# Designing a nanobody against a Streptomyces PASTA domain-containing protein

Target sequence: MSDSHFTTTVPAPPDSDPFWGSPPHGQVKEWLQGNGIDLRIPRRDITVTGPPGDRTIQYTGFVLAADGHIQSDASGEPLTEKRAAPCLVEPPAAVTKEAA

Starting nanobody, numbered sequentially along the chain: QVQLQESGGGLVQPGGSLRLSCAASGLSSTYYFMSWYRQAPGKERELVATTGYSNTVTQYADSVKGRFTISRDNAKNTVSLQMNSLKPEDTAVYYCNLRARVGGRVYNYWGQGTQVTVSS

Predicted structure:
Amino acid sequence: MSDSHFTTTVPAPPDSDPFWGSPPHGQVKEWLQGNGIDLRIPRRDITVTGPPGDRTIQYTGFVLAADGHIQSDASGEPLTEKRAAPCLVEPPAAVTKEAA
Amino acid sequence: QVQLQESGGGLVQPGGSLRLSCAASGLSSTYYFMSWYRQAPGKERELVATTGYSNTVTQYADSVKGRFTISRDNAKNTVSLQMNSLKPEDTAVYYCNLRARVGGRVYNYWGQGTQVTVSS
């Protein structure tokens, strides 16, 4: 498979999984924060696309009110929107590649 | 406002070692990437290594893996590159780089560079 375009996902194992609080988990958090992504996000929607040196992080973010609380839609579910950020450095190994 | 100053370059024989250092000033955030790049005459600037705050986001160019080590000392606001088993093809100007995205804005700062020459 070509590495010029690929999709990767942030791991989202069950709450009891030792991934949470592990060094790989810390790598993902720092990578997101350095790219300007608020850690209050649905992690399973994070993908990285594009060629080396020109990648984009695509994710779903929560819509926040001015006081920082997560807004709700008409049904009472968290309000979300699709977002993109430039990928400043390659994602860490804990971010799983999918076949192109 | 952010300033990066490299040091530690010089002339060394093949097989020798050097340690580059980059001092950062004007920083207020802990969530940024620091990298070393290099550029040899007539070549494009290439990434050598990258690290994040906790040294947990580490990336190396294939040509330097096993020979170079990037590390970061947050108490001193420095990033270092330990270069062992140096080869003539490592000859280049080495640049320190800081990248972050804060409040939707991308910050990308470069140092002035430090020359590394590997020659008999």

All structures and outcomes here are computed predictions, unconfirmed by experiment.

## 1. T56I/V57Y

Binder T56 and V57 lie in CDR2, with unknown contacts because the starting nanobody cannot be placed reliably. Is T56I/V57Y likely to hurt the interaction?

Result: No, it should help greatly, and this becomes the working design. I56 rests against target G26, Q27 and E30. Y57 meets target E30, W31, V89 and P92 and hydrogen-bonds to the E90 backbone. Both also form backbone hydrogen bonds with E30. The larger side chains probably anchor CDR2 across a helix and loop, though neither can be credited alone.

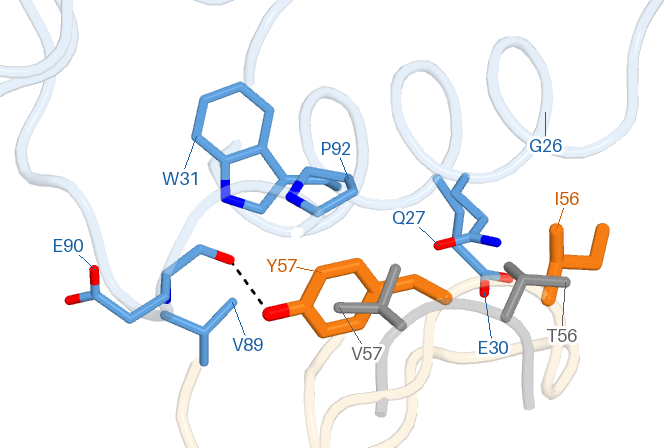
T56I/V57Y beside target E30, W31 and P92, with old side chains gray, new ones orange and target residues blue. Here and below, any dashes link polar atoms that lie close in one sampled model; only those that persist from model to model count as bonds in the text.

## 2. F33N/V106I

Binder F33 in CDR1 contacts target W31, G34, N35, L88 and V89; V106 in CDR3 touches target P86 and L88. In which direction does F33N/V106I push predicted binding?

Result: Sharply downward, leaving no reliable placement. Small, polar asparagine probably cannot replace a ring on this largely hydrophobic patch, though V106I may contribute.

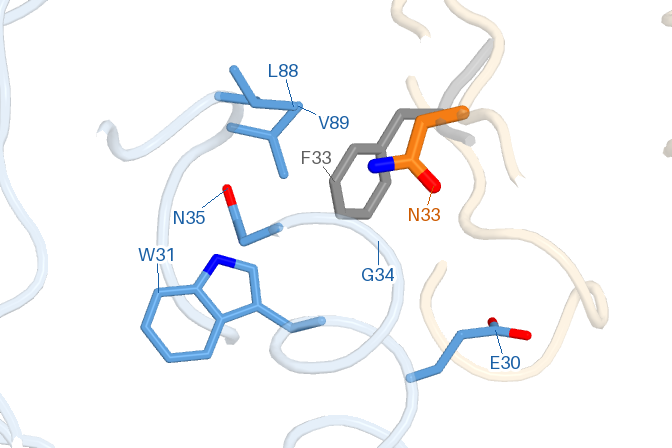
F33N overlaid on the earlier pose, near target W31, L88 and V89.

## 3. R101A/V106A

In CDR3, binder R101 touches target N35, A85 and P86 and hydrogen-bonds to the N35 backbone. V106 meets target P86 and L88. How is predicted binding affected by R101A/V106A?

Result: Positively, and both changes join the working design. A101 keeps only N35 and A106 only P86, while binder I56 loses its side-chain contact with target E30. These losses do not explain the gain; perhaps smaller side chains let CDR3 settle more easily.

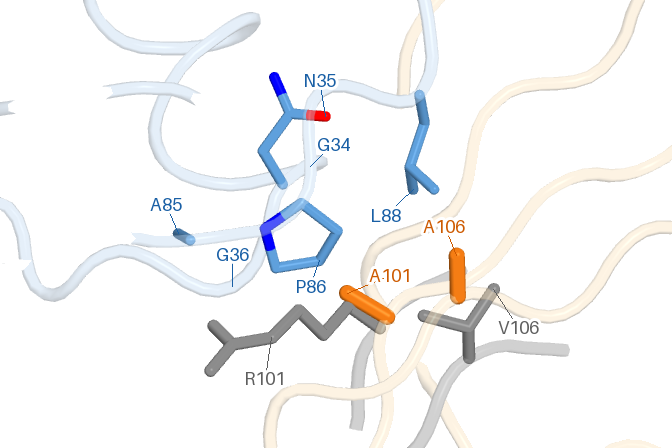
R101A/V106A beside target N35, P86 and L88.

## 4. G52R/I56Y/Y57L

In CDR2, binder G52 grazes target E30, I56 rests on target G26 and Q27, and Y57 spans the target's helix and loop. In the model, does G52R/I56Y/Y57L tighten or loosen the complex?

Result: It loosens the modelled complex drastically, leaving its arrangement uncertain. Leucine lacks tyrosine's reach and hydroxyl, and the other substitutions may crowd the helix.

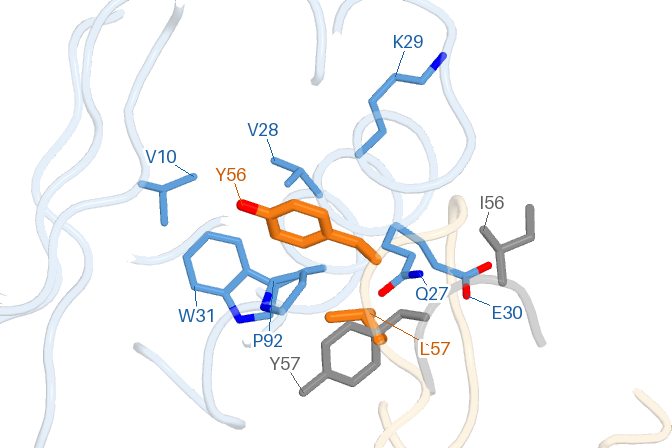
I56Y/Y57L overlaid on the earlier pose, near target Q27, E30 and W31.

## 5. Y57F/R99W

Binder Y57 hydrogen-bonds to the target's E90 backbone, and R99 in CDR3 lies against target L88. How would you characterise the impact of Y57F/R99W on the bound state?

Result: The predicted bound state is severely destabilised, with no dependable docking. Phenylalanine keeps the ring but lacks the hydroxyl for that bond; bulky tryptophan could equally be responsible.

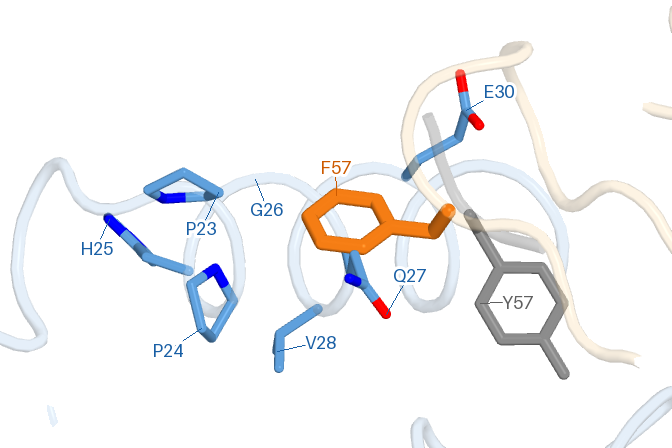
Y57F overlaid on the earlier pose, near target G26, Q27 and E30.

## 6. I56V/Y57I

Binder I56 touches target G26 and Q27, while Y57 reaches from target E30 and W31 to V89, E90 and P92. What happens to predicted affinity with I56V/Y57I?

Result: Predicted affinity falls. V56 keeps its helix contacts, and I57 touches target Q27, E30 and W31 but misses the loop. Binder Q59 loses its hydrogen bond to the target's P91 backbone, and F33 leaves target N35. Binder Y31 and Y53 gain hydrogen bonds to target Q33, apparently too little to offset releasing the loop.

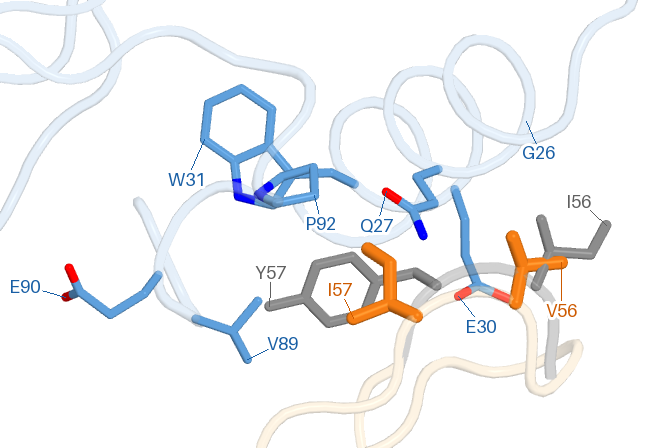
I56V/Y57I beside target Q27, E30, W31 and P92.

## 7. F33R/S54T

Binder F33 covers the patch around target W31 and L88. S54 in CDR2 hydrogen-bonds to target E30 through both side chain and backbone. Is F33R/S54T likely to hurt the interaction?

Result: Yes, it likely hurts badly, and no trustworthy placement emerges. Arginine brings charge to a hydrophobic surface, and threonine's extra methyl may disturb the turn around E30.

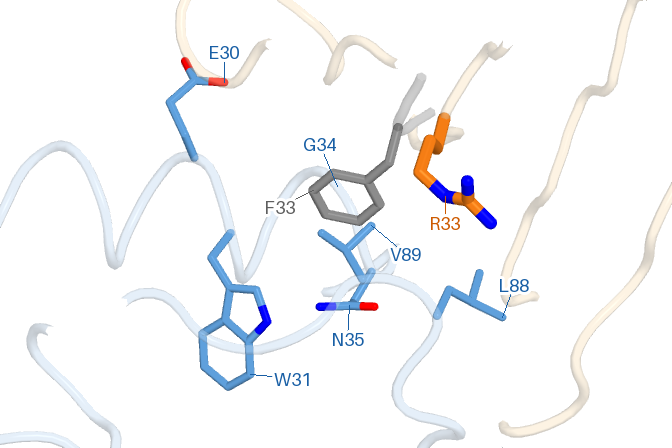
F33R near target W31, N35 and L88.

## 8. Y57E/R99Y/G104D

Binder Y57 contacts target E30, W31 and the nearby loop, R99 meets target L88, and G104 in CDR3 brushes target P86. Which way does Y57E/R99Y/G104D push predicted binding?

Result: Steeply downward, with the binder's position unresolved. Among several possible causes, glutamate removes the ring and puts negative charge near target E30 and E90.

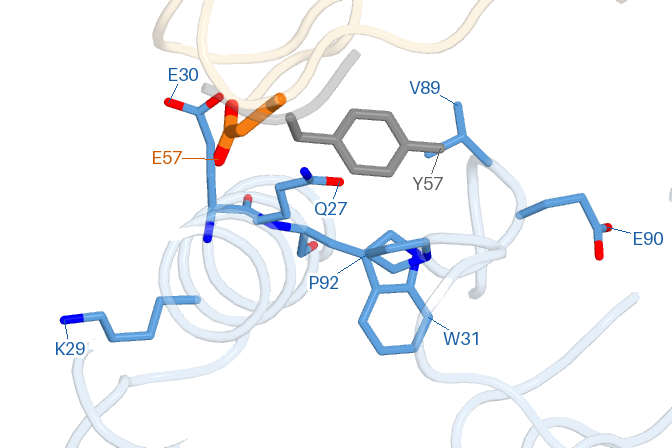
Y57E overlaid on the earlier pose, near target E30, W31 and E90.

## 9. Y31A/A101V

Binder Y31 in CDR1 leans on target Q33, and A101 touches target N35. How is predicted binding affected by Y31A/A101V?

Result: Very negatively; no convincing complex forms. Alanine probably gives up the Q33 contact. Valine's branching may also fit poorly, though size alone is an unlikely cause, since arginine once occupied position 101.

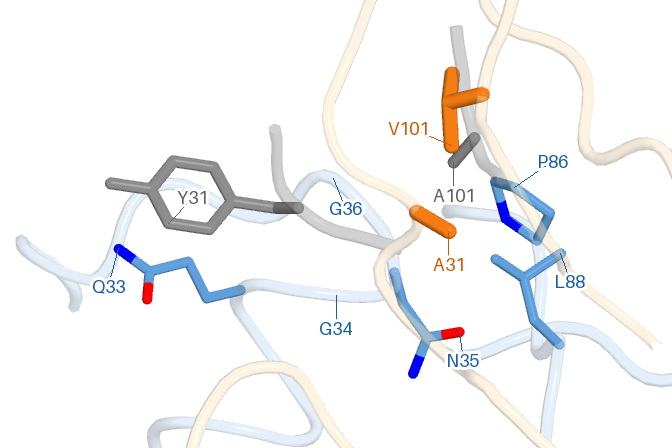
Y31A/A101V overlaid on the earlier pose, near target Q33 and N35.

## 10. Y31R/A106D

Binder Y31 contacts target Q33, and A106 rests on target P86. Does Y31R/A106D tighten or loosen the modelled complex?

Result: The model indicates loosening. R31 only skims target Q33 and G34, while D106 touches target L88 instead of P86. Losing the ring's flat surface, or placing a carboxylate beside leucine, could explain the decline.

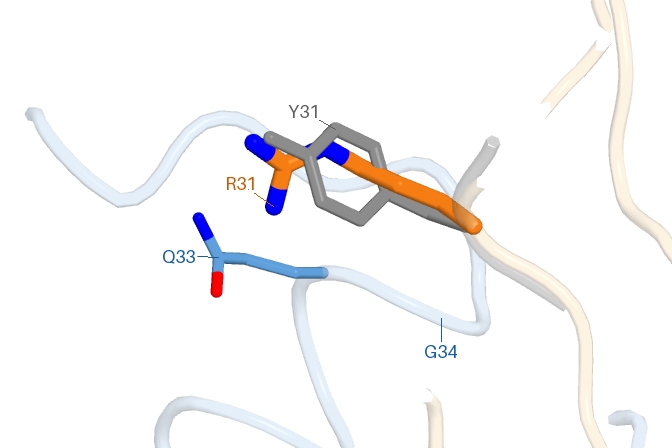
Y31R beside target Q33 and G34.

## 11. S54P/R105Y

Binder S54 hydrogen-bonds to target E30, while R105 in CDR3 has only a glancing contact with target P86. What does S54P/R105Y do to the bound state?

Result: The predicted bound state is heavily destabilised and loses its defined orientation. Proline has neither a hydroxyl nor a backbone NH to offer E30, making it the likelier cause.

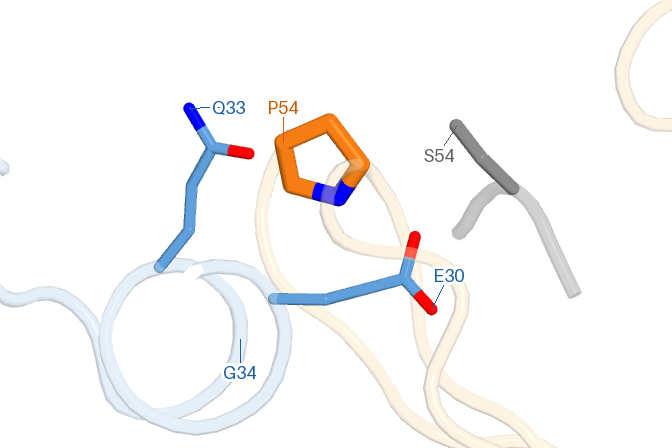
S54P overlaid on the earlier pose, near target E30 and Q33.

## 12. T50V/R99Y

Binder T50 in CDR2 touches target V89, and R99 touches target L88. How does predicted affinity respond to T50V/R99Y?

Result: Predicted affinity plunges, with no credible docking. Valine preserves threonine's shape but drops its hydroxyl. Every design with a ring at 99 has fared poorly, suggesting a flexible chain fits better, although each carried other changes.

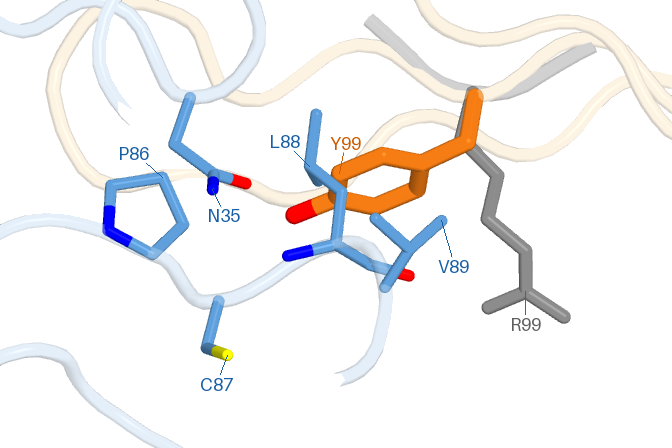
R99Y overlaid on the earlier pose, near target L88 and V89.

## 13. F33M/Y53F

Binder F33 sits between target W31 and L88, and Y53 in CDR2 lightly touches target E30. Is F33M/Y53F likely to hurt the interaction?

Result: Yes, probably severely; the nanobody cannot be positioned with confidence. Methionine is hydrophobic, so the patch may need a flat ring specifically. Y53F also removes the hydroxyl that could bond to target Q33.

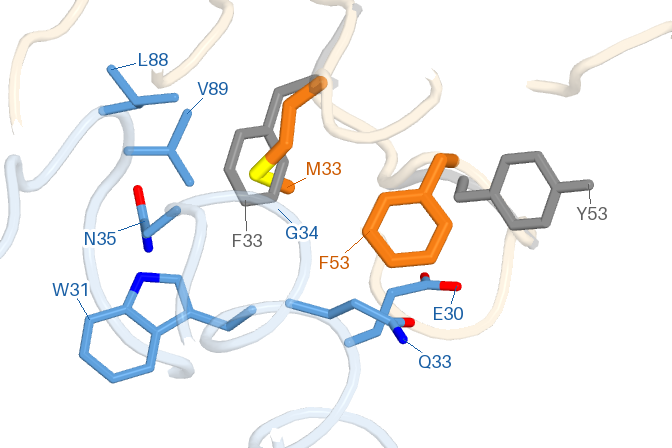
F33M/Y53F overlaid on the earlier pose, near target E30, W31 and L88.

## 14. G52R/Q59M

Binder G52 sits close to target E30, and Q59 in CDR2 hydrogen-bonds to the target's P91 backbone. Where does G52R/Q59M push predicted binding?

Result: Far downward, leaving the placement in doubt. Methionine cannot donate that bond, and arginine may lack room at 52 despite the nearby negative charge.

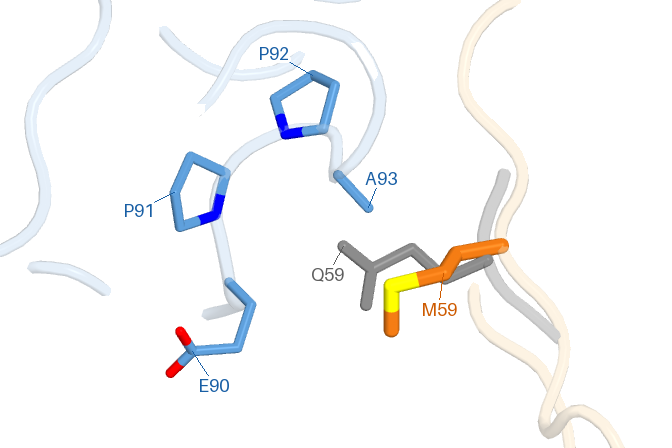
Q59M overlaid on the earlier pose, near target E90 and P91.

## 15. S54R/Y57H/G104L

Binder S54 and Y57 both bond to target E30, Y57 also reaches the E90 backbone, and G104 grazes target P86. How is predicted binding affected by S54R/Y57H/G104L?

Result: Very negatively, with no settled arrangement. Arginine may overfill serine's place, histidine may fall short of the loop, and leucine may strain CDR3.

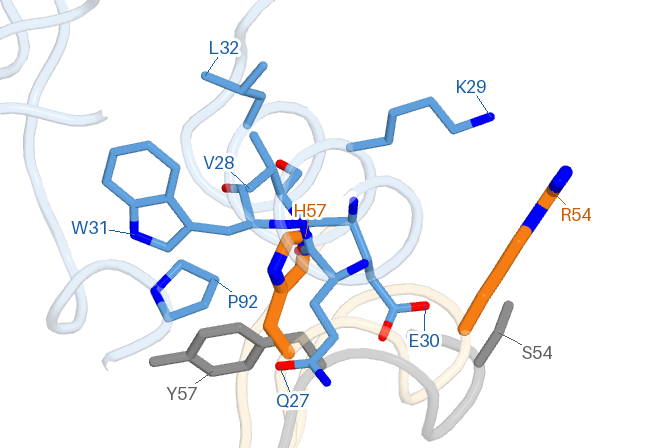
S54R/Y57H overlaid on the earlier pose, near target E30, W31 and P92.

## 16. T30K/N55G/R99K

Binder T30 in CDR1 has no lasting target contact, N55 in CDR2 brushes target E30, and R99 lies on target L88. Does T30K/N55G/R99K tighten or loosen the modelled complex?

Result: The model indicates tightening, and all three changes enter the working design. K30 makes no steady contact, and K99 keeps L88. G55 and binder Y53 gain backbone hydrogen bonds to target E30, and Y31 gains a hydrogen bond to target Q33. Glycine may let CDR2 curl more closely around E30, though its effect is not isolated.

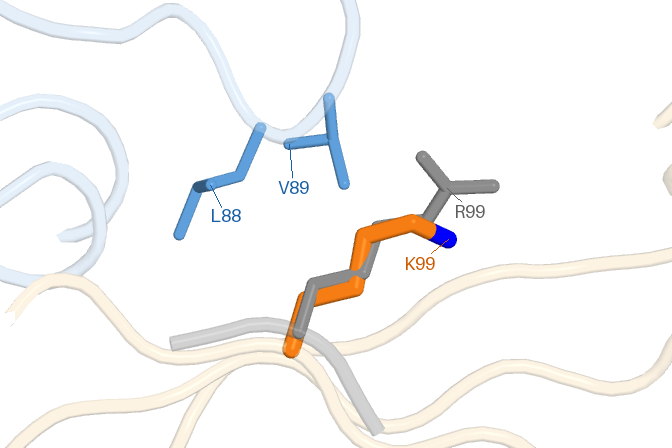
R99K beside target L88 and V89.

## What this target wants

The best design overall carries T30K/N55G/T56I/V57Y/R99K/R101A/V106A and has a confidently modelled interface, with predicted binding far better than at the start.

Final sequence: QVQLQESGGGLVQPGGSLRLSCAASGLSSKYYFMSWYRQAPGKERELVATTGYSGIYTQYADSVKGRFTISRDNAKNTVSLQMNSLKPEDTAVYYCNLKAAVGGRAYNYWGQGTQVTVSS

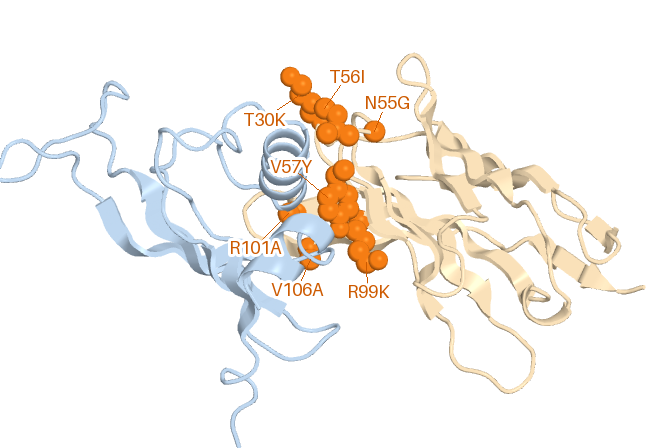
The final complex, with the target pale blue, the binder pale orange and changed side chains as orange spheres.

The predictions favor a CDR2 that surrounds target E30 with backbone hydrogen bonds from binder residues 53–57, with a small hydroxyl side chain at 54 and glycine at 52 and 55. They favor an aliphatic residue at 56 against the helix, with Y57 and Q59 bonding to the target's loop backbone at E90 and P91.

Binder F33 supplies a ring for the target's W31/L88/V89 patch, T50 meets target V89, and tyrosines at 31 and 53 engage target Q33. In CDR3, the predictions favor a long, flexible residue at 99 and alanines at 101 and 106.

They argue against replacing F33 or Y57, enlarging 52 or 54, and putting a ring at 99. Because changes always came in groups, each single-position preference remains an inference.